# Mutating a minibinder against a START-like domain

The target is a START-like domain-containing protein from Spirosomataceae.

Target sequence: MTKHKFVTEFPFKTSPKVLFNYINSAGGLQQWFANHVSIDSDQNYIFEWDETLHKATHVSRPGKSARFDFLDADEGNSLEFKLILGELDGSTYLRISDTSDNDDDDELQDLWEGLISDLKDIVGG

Starting binder sequence: SEEEREERQKRTIWYKFLIFLNRLRKRGIVDAATAAAMLAAMRAAAGSRDEMRRRYREFRERYR

Computed backbone of the complex, before any changes:
Amino acid sequence: MTKHKFVTEFPFKTSPKVLFNYINSAGGLQQWFANHVSIDSDQNYIFEWDETLHKATHVSRPGKSARFDFLDADEGNSLEFKLILGELDGSTYLRISDTSDNDDDDELQDLWEGLISDLKDIVGG
Amino acid sequence: SEEEREERQKRTIWYKFLIFLNRLRKRGIVDAATAAAMLAAMRAAAGSRDEMRRRYREFRERYR
């Protein structure tokens, strides 16, 4: 079955180095993306939202991107966070790729805008 | 099958709702009792993808 890929981008004032800590670590993701984030013995990330656990593999390009491919009942879903440096303005852009069975782009944009607003509050823009 | 596709869509709506609810809780916008009521309402709608979408949209509008 074909999954729907949703892509959005947000500018940040903070450096890619600082921002990368918040998209590529359990402690960082726990501050804005999930209630609790841990890493199991197989190096899989476990995200907790409210009372449910969602497990994903993790692949990192240090300083560049973090990709999570969900497992089990979420198989085929994925998240990718990619840092893009604006060449002329020096801004850091975060590109989010959210692949799932949700094809409501307005709903997804609203959700990510809220989450990124919280992340911007943490990192200072 | 169509049934399998609908179940996957309901699961995705559910987990996106949980992400949304988690954000409201971290920001102190809703308390534990309100969150429990929101969860119960979404569980009651879980028989239908369209009902789940409608209920989630109502919560998103309420807590914009």
């Amino acid at each position: 079955m074909t999954k729907h890929k949703f892509v959005t981008e947000f500018p940040f004032k903070t450096s890619p180095k600082v921002l990368f800590n918040y998209i590529n670590s359990a402690g960082g993701l726990q501050q804005w993306f999930a209630n609790h984030v841990s890493i199991d013995s197989d190096q899989n990330y476990i995200f907790e939202w409210d009372e449910t656990l969602h497990k994903a593999t993790h692949v990192s390009r240090p300083g560049k991107s973090a990709r999570f491919d969900f497992l089990d009942a979420d198989e085929g879903n994925s998240l990718e966070f990619k840092l893009i440096l604006g060449e002329l303005d020096g801004s850091t852009y975060l590109r989010i790729s959210d692949t799932s069975d949700n094809d409501d782009d307005d709903e997804l944009q609203d959700l990510w805008e809220g989450l990124i607003s919280d992340l911007k509050d943490i990192v200072g823009g | 099958s169509e049934e399998e596709r609908e179940e996957r869509q309901k699961r995705t709506i559910w987990y996106k709702f949980l992400i949304f609810l988690n954000r409201l809780r971290k920001r102190g916008i809703v308390d534990a009792a309100t969150a429990a009521a929101m969860l119960a309402a979404m569980r009651a709608a879980a028989g239908s993808r369209d009902e789940m979408r409608r209920r989630y949209r109502e919560f998103r509008e309420r807590y914009r």

All structures and binding effects described here are predicted by computation, not measured in a laboratory.

## 1. Arginine 60 to lysine

Arg60, in the binder's third helix, rests against target Glu107 and forms a salt bridge with Asp110. The lysine substitution greatly reduces predicted affinity, so the starting design remains the running best. The mutant has no reliably modelled binding position. Lysine keeps the charge, so arginine's reach or its broad guanidinium group may be what matters.

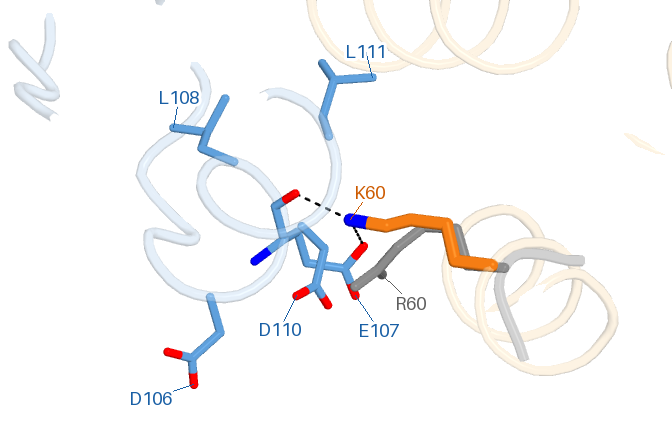
Arginine 60 to lysine near target Glu107 and Asp110, with the old side chain gray, the new one orange and target residues blue. These views use one predicted model apiece and draw its polar contacts as dashes; the description keeps to bonds found in a majority of the models.

## 2. Threonine 12 to aspartate

Thr12, in the binder's first helix, lies against the target's loop residues Asp101 and Asn102. If aspartate is introduced, the predicted verdict for binding is improvement, and the mutant becomes the running best. Asp12 keeps both contacts and adds hydrogen bonds to target Ser100 and Asn102. These probably outweigh its proximity to the like-charged Glu107.

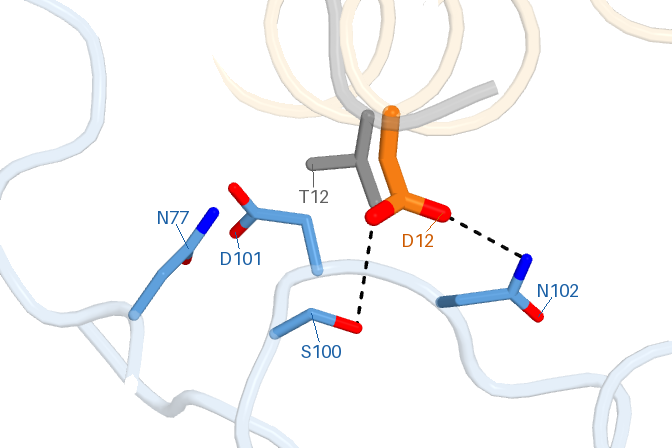
Threonine 12 to aspartate beside target Ser100, Asp101 and Asn102.

## 3. Aspartate 12 to tyrosine

The binder's Asp12 hydrogen-bonds to target Ser100 and Asn102. With tyrosine in its place, the modelled association seems to deteriorate, and aspartate stays. Tyr12 keeps the bond to Ser100 but loses the one to Asn102, and several neighboring contacts rearrange. A bulky ring may fit this polar site poorly.

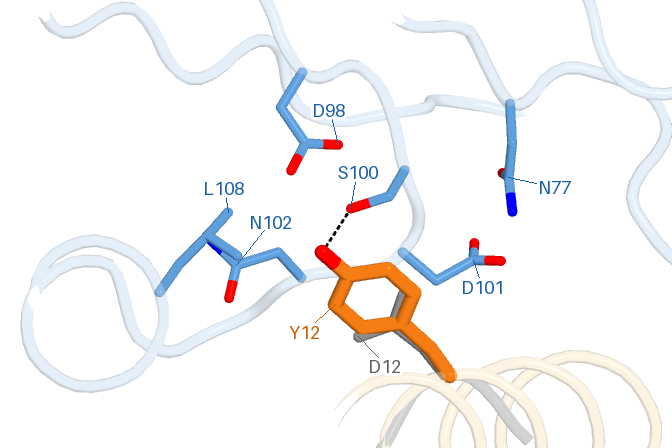
Aspartate 12 to tyrosine beside target Ser100, Asp101 and Asn102.

## 4. Tyrosine 56 to glutamate

Tyr56, in the binder's third helix, leans on target Glu107. Glutamate here pushes predicted binding sharply downward, and the mutation is dropped. Glu56 places its negative charge close to that of Glu107, making repulsion the likely cause.

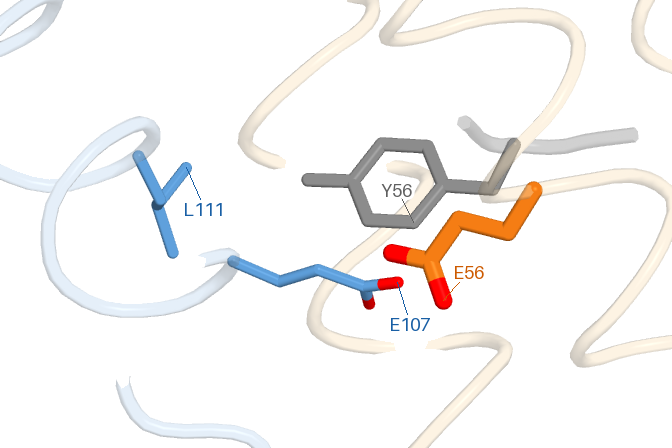
Tyrosine 56 to glutamate near target Glu107 and Leu111.

## 5. Tyrosine 15 to leucine

Tyr15, in the binder's first helix, sits against target Trp49 and His54. Compared with the running best, the leucine mutant is computed to be strongly positive for binding, and it takes over. Leu15 touches the same two residues, so the contacts alone do not explain the gain. A smaller, wholly nonpolar side chain may fit these rings more comfortably.

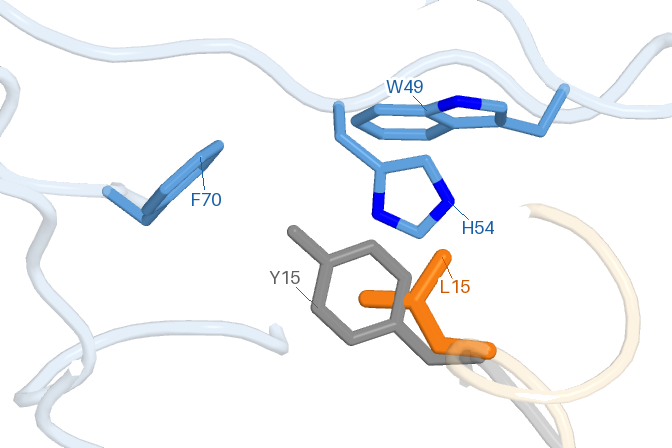
Tyrosine 15 to leucine beside target Trp49, His54 and Phe70.

## 6. Lysine 16 to asparagine

In the running best, Lys16 lies across target Leu108 and Leu111. Set against it, the asparagine mutant has the advantage in predicted binding and is carried forward. Asn16 touches only Leu111, while binder Asp12 exchanges its hydrogen bonds to target Ser100 and Asn102 for one to Asn77. Removing a charge from beside the leucines may help, as may this rearrangement.

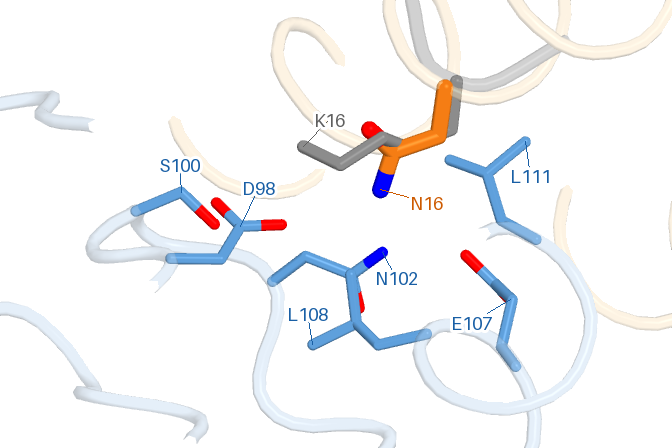
Lysine 16 to asparagine near target Leu108 and Leu111.

## 7. Lysine 26 to glutamate

Lys26, late in the binder's first helix, hydrogen-bonds to the backbone of target Gln30 and Ala34. The glutamate substitution reduces predicted affinity and is not kept. Glu26 loses both bonds and only grazes target Asn35. Its negative charge is probably unwelcome near backbone carbonyls on an already acidic target.

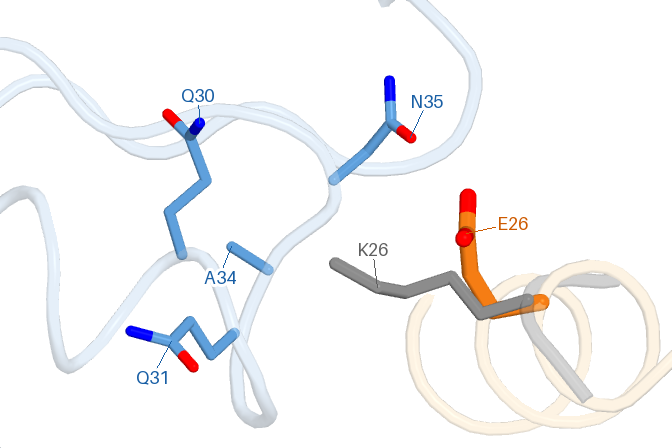
Lysine 26 to glutamate near target Gln30, Ala34 and Asn35.

## 8. Tyrosine 56 to asparagine

The binder's Tyr56 still rests on target Glu107. If asparagine is introduced, the computed verdict is essentially no change, and tyrosine stays. Asn56 hydrogen-bonds to Glu107 instead. The ring thus seems replaceable, which supports charge repulsion as the problem with glutamate here.

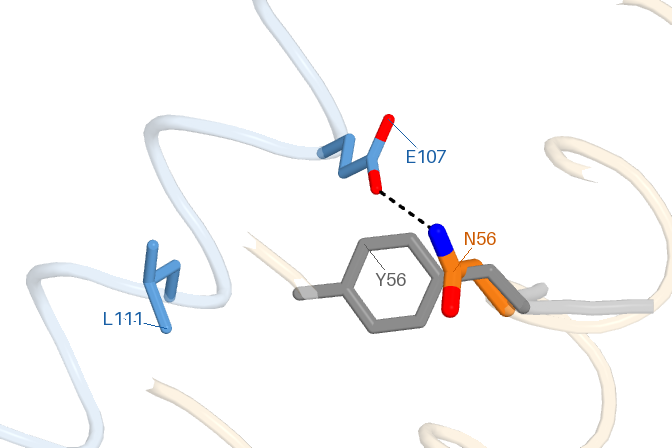
Tyrosine 56 to asparagine near target Glu107 and Leu111.

## 9. Arginine 23 to phenylalanine

The binder's Arg23 lies along a target helix at Gly114, Leu115 and Asp118, hydrogen-bonding to the Gly114 backbone and forming a salt bridge with Asp118. With phenylalanine, the predicted association seems to weaken, so arginine stays. Phe23 touches the same residues but makes neither polar bond, and binder Arg27 loses its bridge to target Asp121. Packing alone apparently cannot compensate.

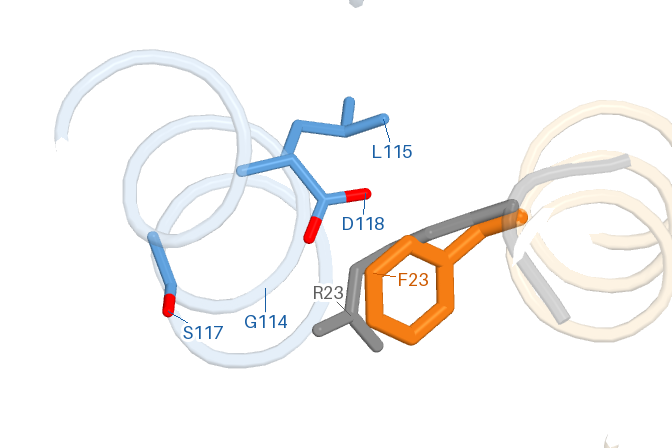
Arginine 23 to phenylalanine beside target Gly114, Leu115 and Asp118.

## 10. Arginine 5 to proline

Arg5, near the start of the binder's first helix, forms a salt bridge with target Asp103. Proline leaves predicted binding about where it was and is not adopted. Pro5 gives up the bridge and just brushes target Met1. The bridge seems dispensable, and proline is often tolerated near a helix's beginning.

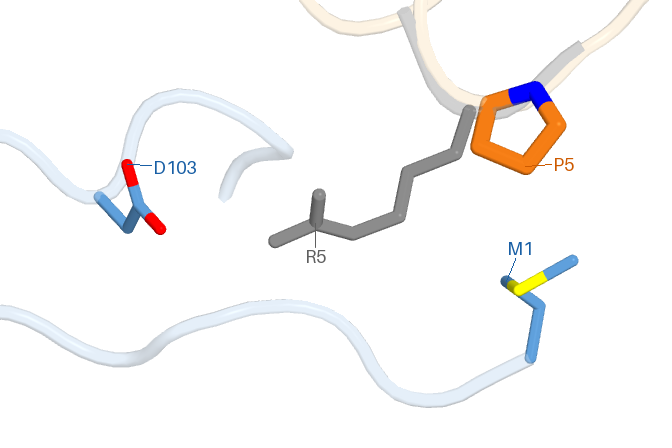
Arginine 5 to proline near target Met1 and Asp103.

## 11. Aspartate 12 to glutamate

The binder's Asp12 now touches target Ser100 and hydrogen-bonds to Asn77 and the Asp101 backbone. Against the running best, the computed outcome for glutamate is roughly flat, and aspartate stays. Glu12 loses the backbone bond but keeps the one to Asn77 and lies against Ser100, Asp101 and Asn102. The site seems to accept a carboxylate on either length of side chain.

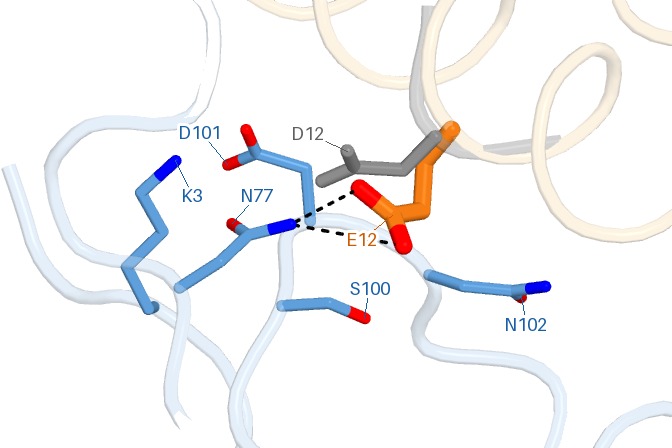
Aspartate 12 to glutamate near target Asn77, Ser100, Asp101 and Asn102.

## 12. Arginine 23 to glutamate

The binder's Arg23 bonds to target Asp118 and the Gly114 backbone. Between the glutamate mutant and the running best, the predicted advantage goes to the running best, which stands. Glu23 still touches Leu115 and Asp118, but loses both bonds and brings like charges together. As with phenylalanine, binder Arg27 lets go of target Asp121. Both results suggest that arginine's polar bonds matter.

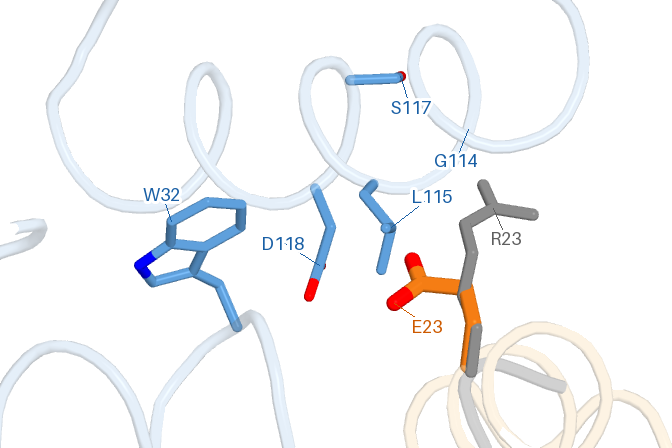
Arginine 23 to glutamate beside target Gly114, Leu115 and Asp118.

## 13. Lysine 26 to methionine

The binder's Lys26 donates hydrogen bonds to the backbone of target Gln30 and Ala34. The methionine substitution is about neutral for predicted affinity, and lysine is retained. Met26 only skims the target between Gln30 and Asn35. Since the bonds can be lost at little cost, the earlier glutamate probably suffers from its charge.

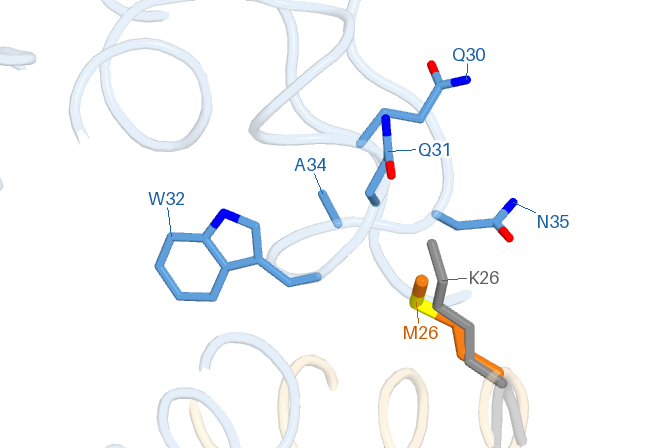
Lysine 26 to methionine near target Gln30, Trp32, Ala34 and Asn35.

## 14. Leucine 21 to isoleucine

Leu21, in the binder's first helix, makes no consistent contact with the target. If isoleucine is introduced, the predicted verdict is little change, and leucine stays. Ile21 makes no lasting contact either, which probably explains why this conservative exchange hardly registers.

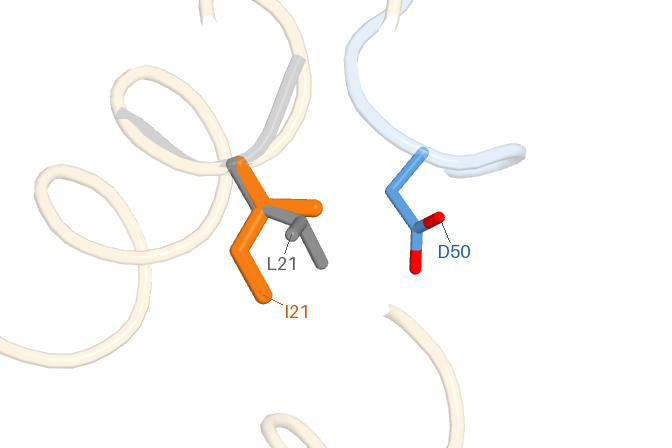
Leucine 21 to isoleucine, shown with target Asp50.

## 15. Phenylalanine 20 to aspartate

The binder's Phe20 makes only glancing contact with target Leu111. With aspartate, the modelled association seems to deteriorate, and the mutant is set aside. Asp20 touches Leu111 just as lightly, so direct contacts do not explain the loss. The ring may support the binder's own fold, or the added negative charge may be unfavorable.

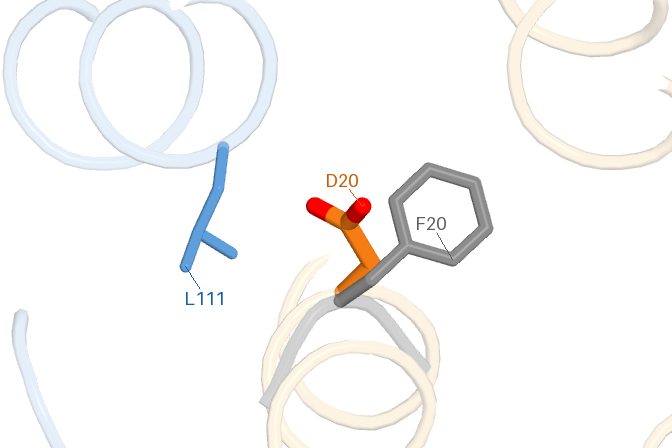
Phenylalanine 20 to aspartate near target Leu111.

## 16. Arginine 27 to lysine

Arg27, in the binder's first helix, forms salt bridges with target Asp118 and Asp121. Lysine moves predicted binding neither up nor down to any real extent, so arginine stays. Lys27 makes both bridges. In contrast to position 60, either positive side chain appears sufficient.

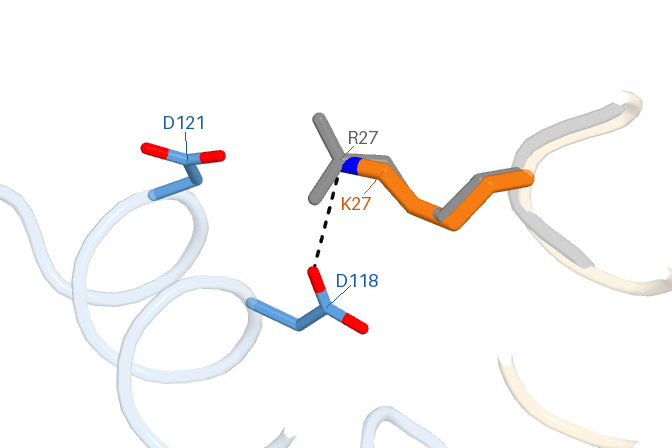
Arginine 27 to lysine beside target Asp118 and Asp121.

## 17. Arginine 53 to leucine

Arg53, in the binder's third helix, hydrogen-bonds to target Asn102 and forms salt bridges with Asp103, Asp104 and Glu107. Relative to the running best, the computed outcome for leucine is strongly negative, and the mutation is discarded. Leu53 has no persistent contact with the target. The binder has probably lost an important electrostatic anchor in this acidic cluster.

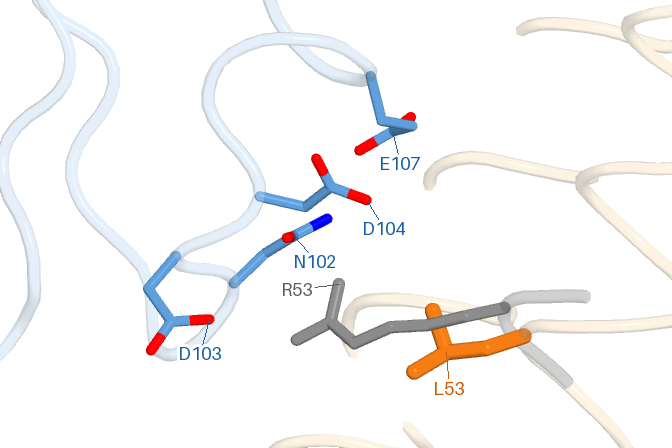
Arginine 53 to leucine near target Asn102, Asp103, Asp104 and Glu107.

## 18. Isoleucine 19 to methionine

Ile19, midway along the binder's first helix, nestles against target Trp49, Leu111 and Leu115. The methionine mutant and the running best roughly tie in predicted binding, and isoleucine stays. Met19 keeps Trp49 and Leu111 and trades Leu115 for Phe33. This hydrophobic patch seems to accommodate either shape.

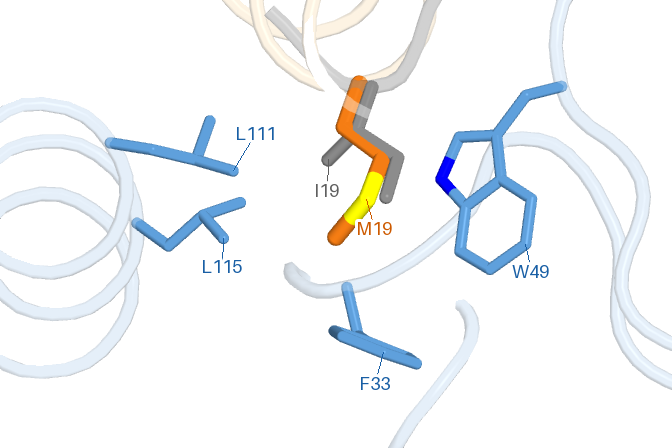
Isoleucine 19 to methionine among target Phe33, Trp49, Leu111 and Leu115.

## The final design and the target's preferences

The best design overall carries threonine 12 to aspartate, tyrosine 15 to leucine and lysine 16 to asparagine. It has a confidently modelled interface and is predicted to bind far better than the starting design.

Final binder sequence: SEEEREERQKRDIWLNFLIFLNRLRKRGIVDAATAAAMLAAMRAAAGSRDEMRRRYREFRERYR

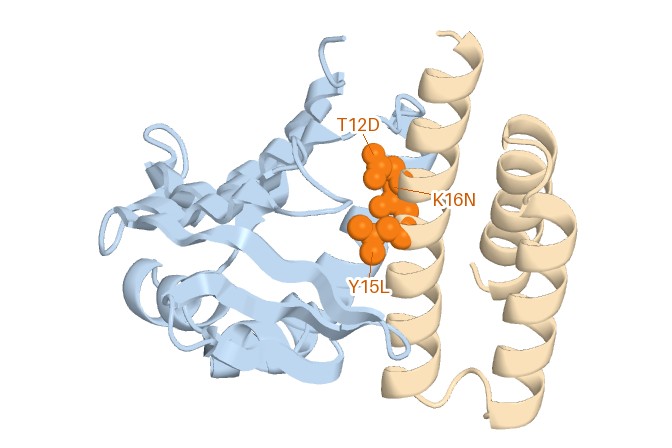
The final complex, with the target pale blue, the binder pale orange and side chains that differ from the start as orange spheres.

The predictions favor nonpolar side chains against the target's Trp49 and its neighbors: leucine rather than tyrosine at binder position 15, and isoleucine or methionine at 19. Nearby, they prefer asparagine to lysine at 16, and aspartate or glutamate at 12, where a carboxylate can accept hydrogen bonds from the target.

Against the target's acidic patches, the predictions favor positive charge. Binder Arg53 faces Asp103, Asp104 and Glu107, Arg60 pairs with Asp110, and Arg23 with Asp118. Either arginine or lysine serves at 27, while positions 5, 21, 26 and 56 allow some freedom.

The changes predicted to cost most are lysine at binder position 60, leucine at 53 and glutamate at 56. The predictions also argue against acidic residues at 20, 23 and 26, tyrosine at 12 and phenylalanine at 23.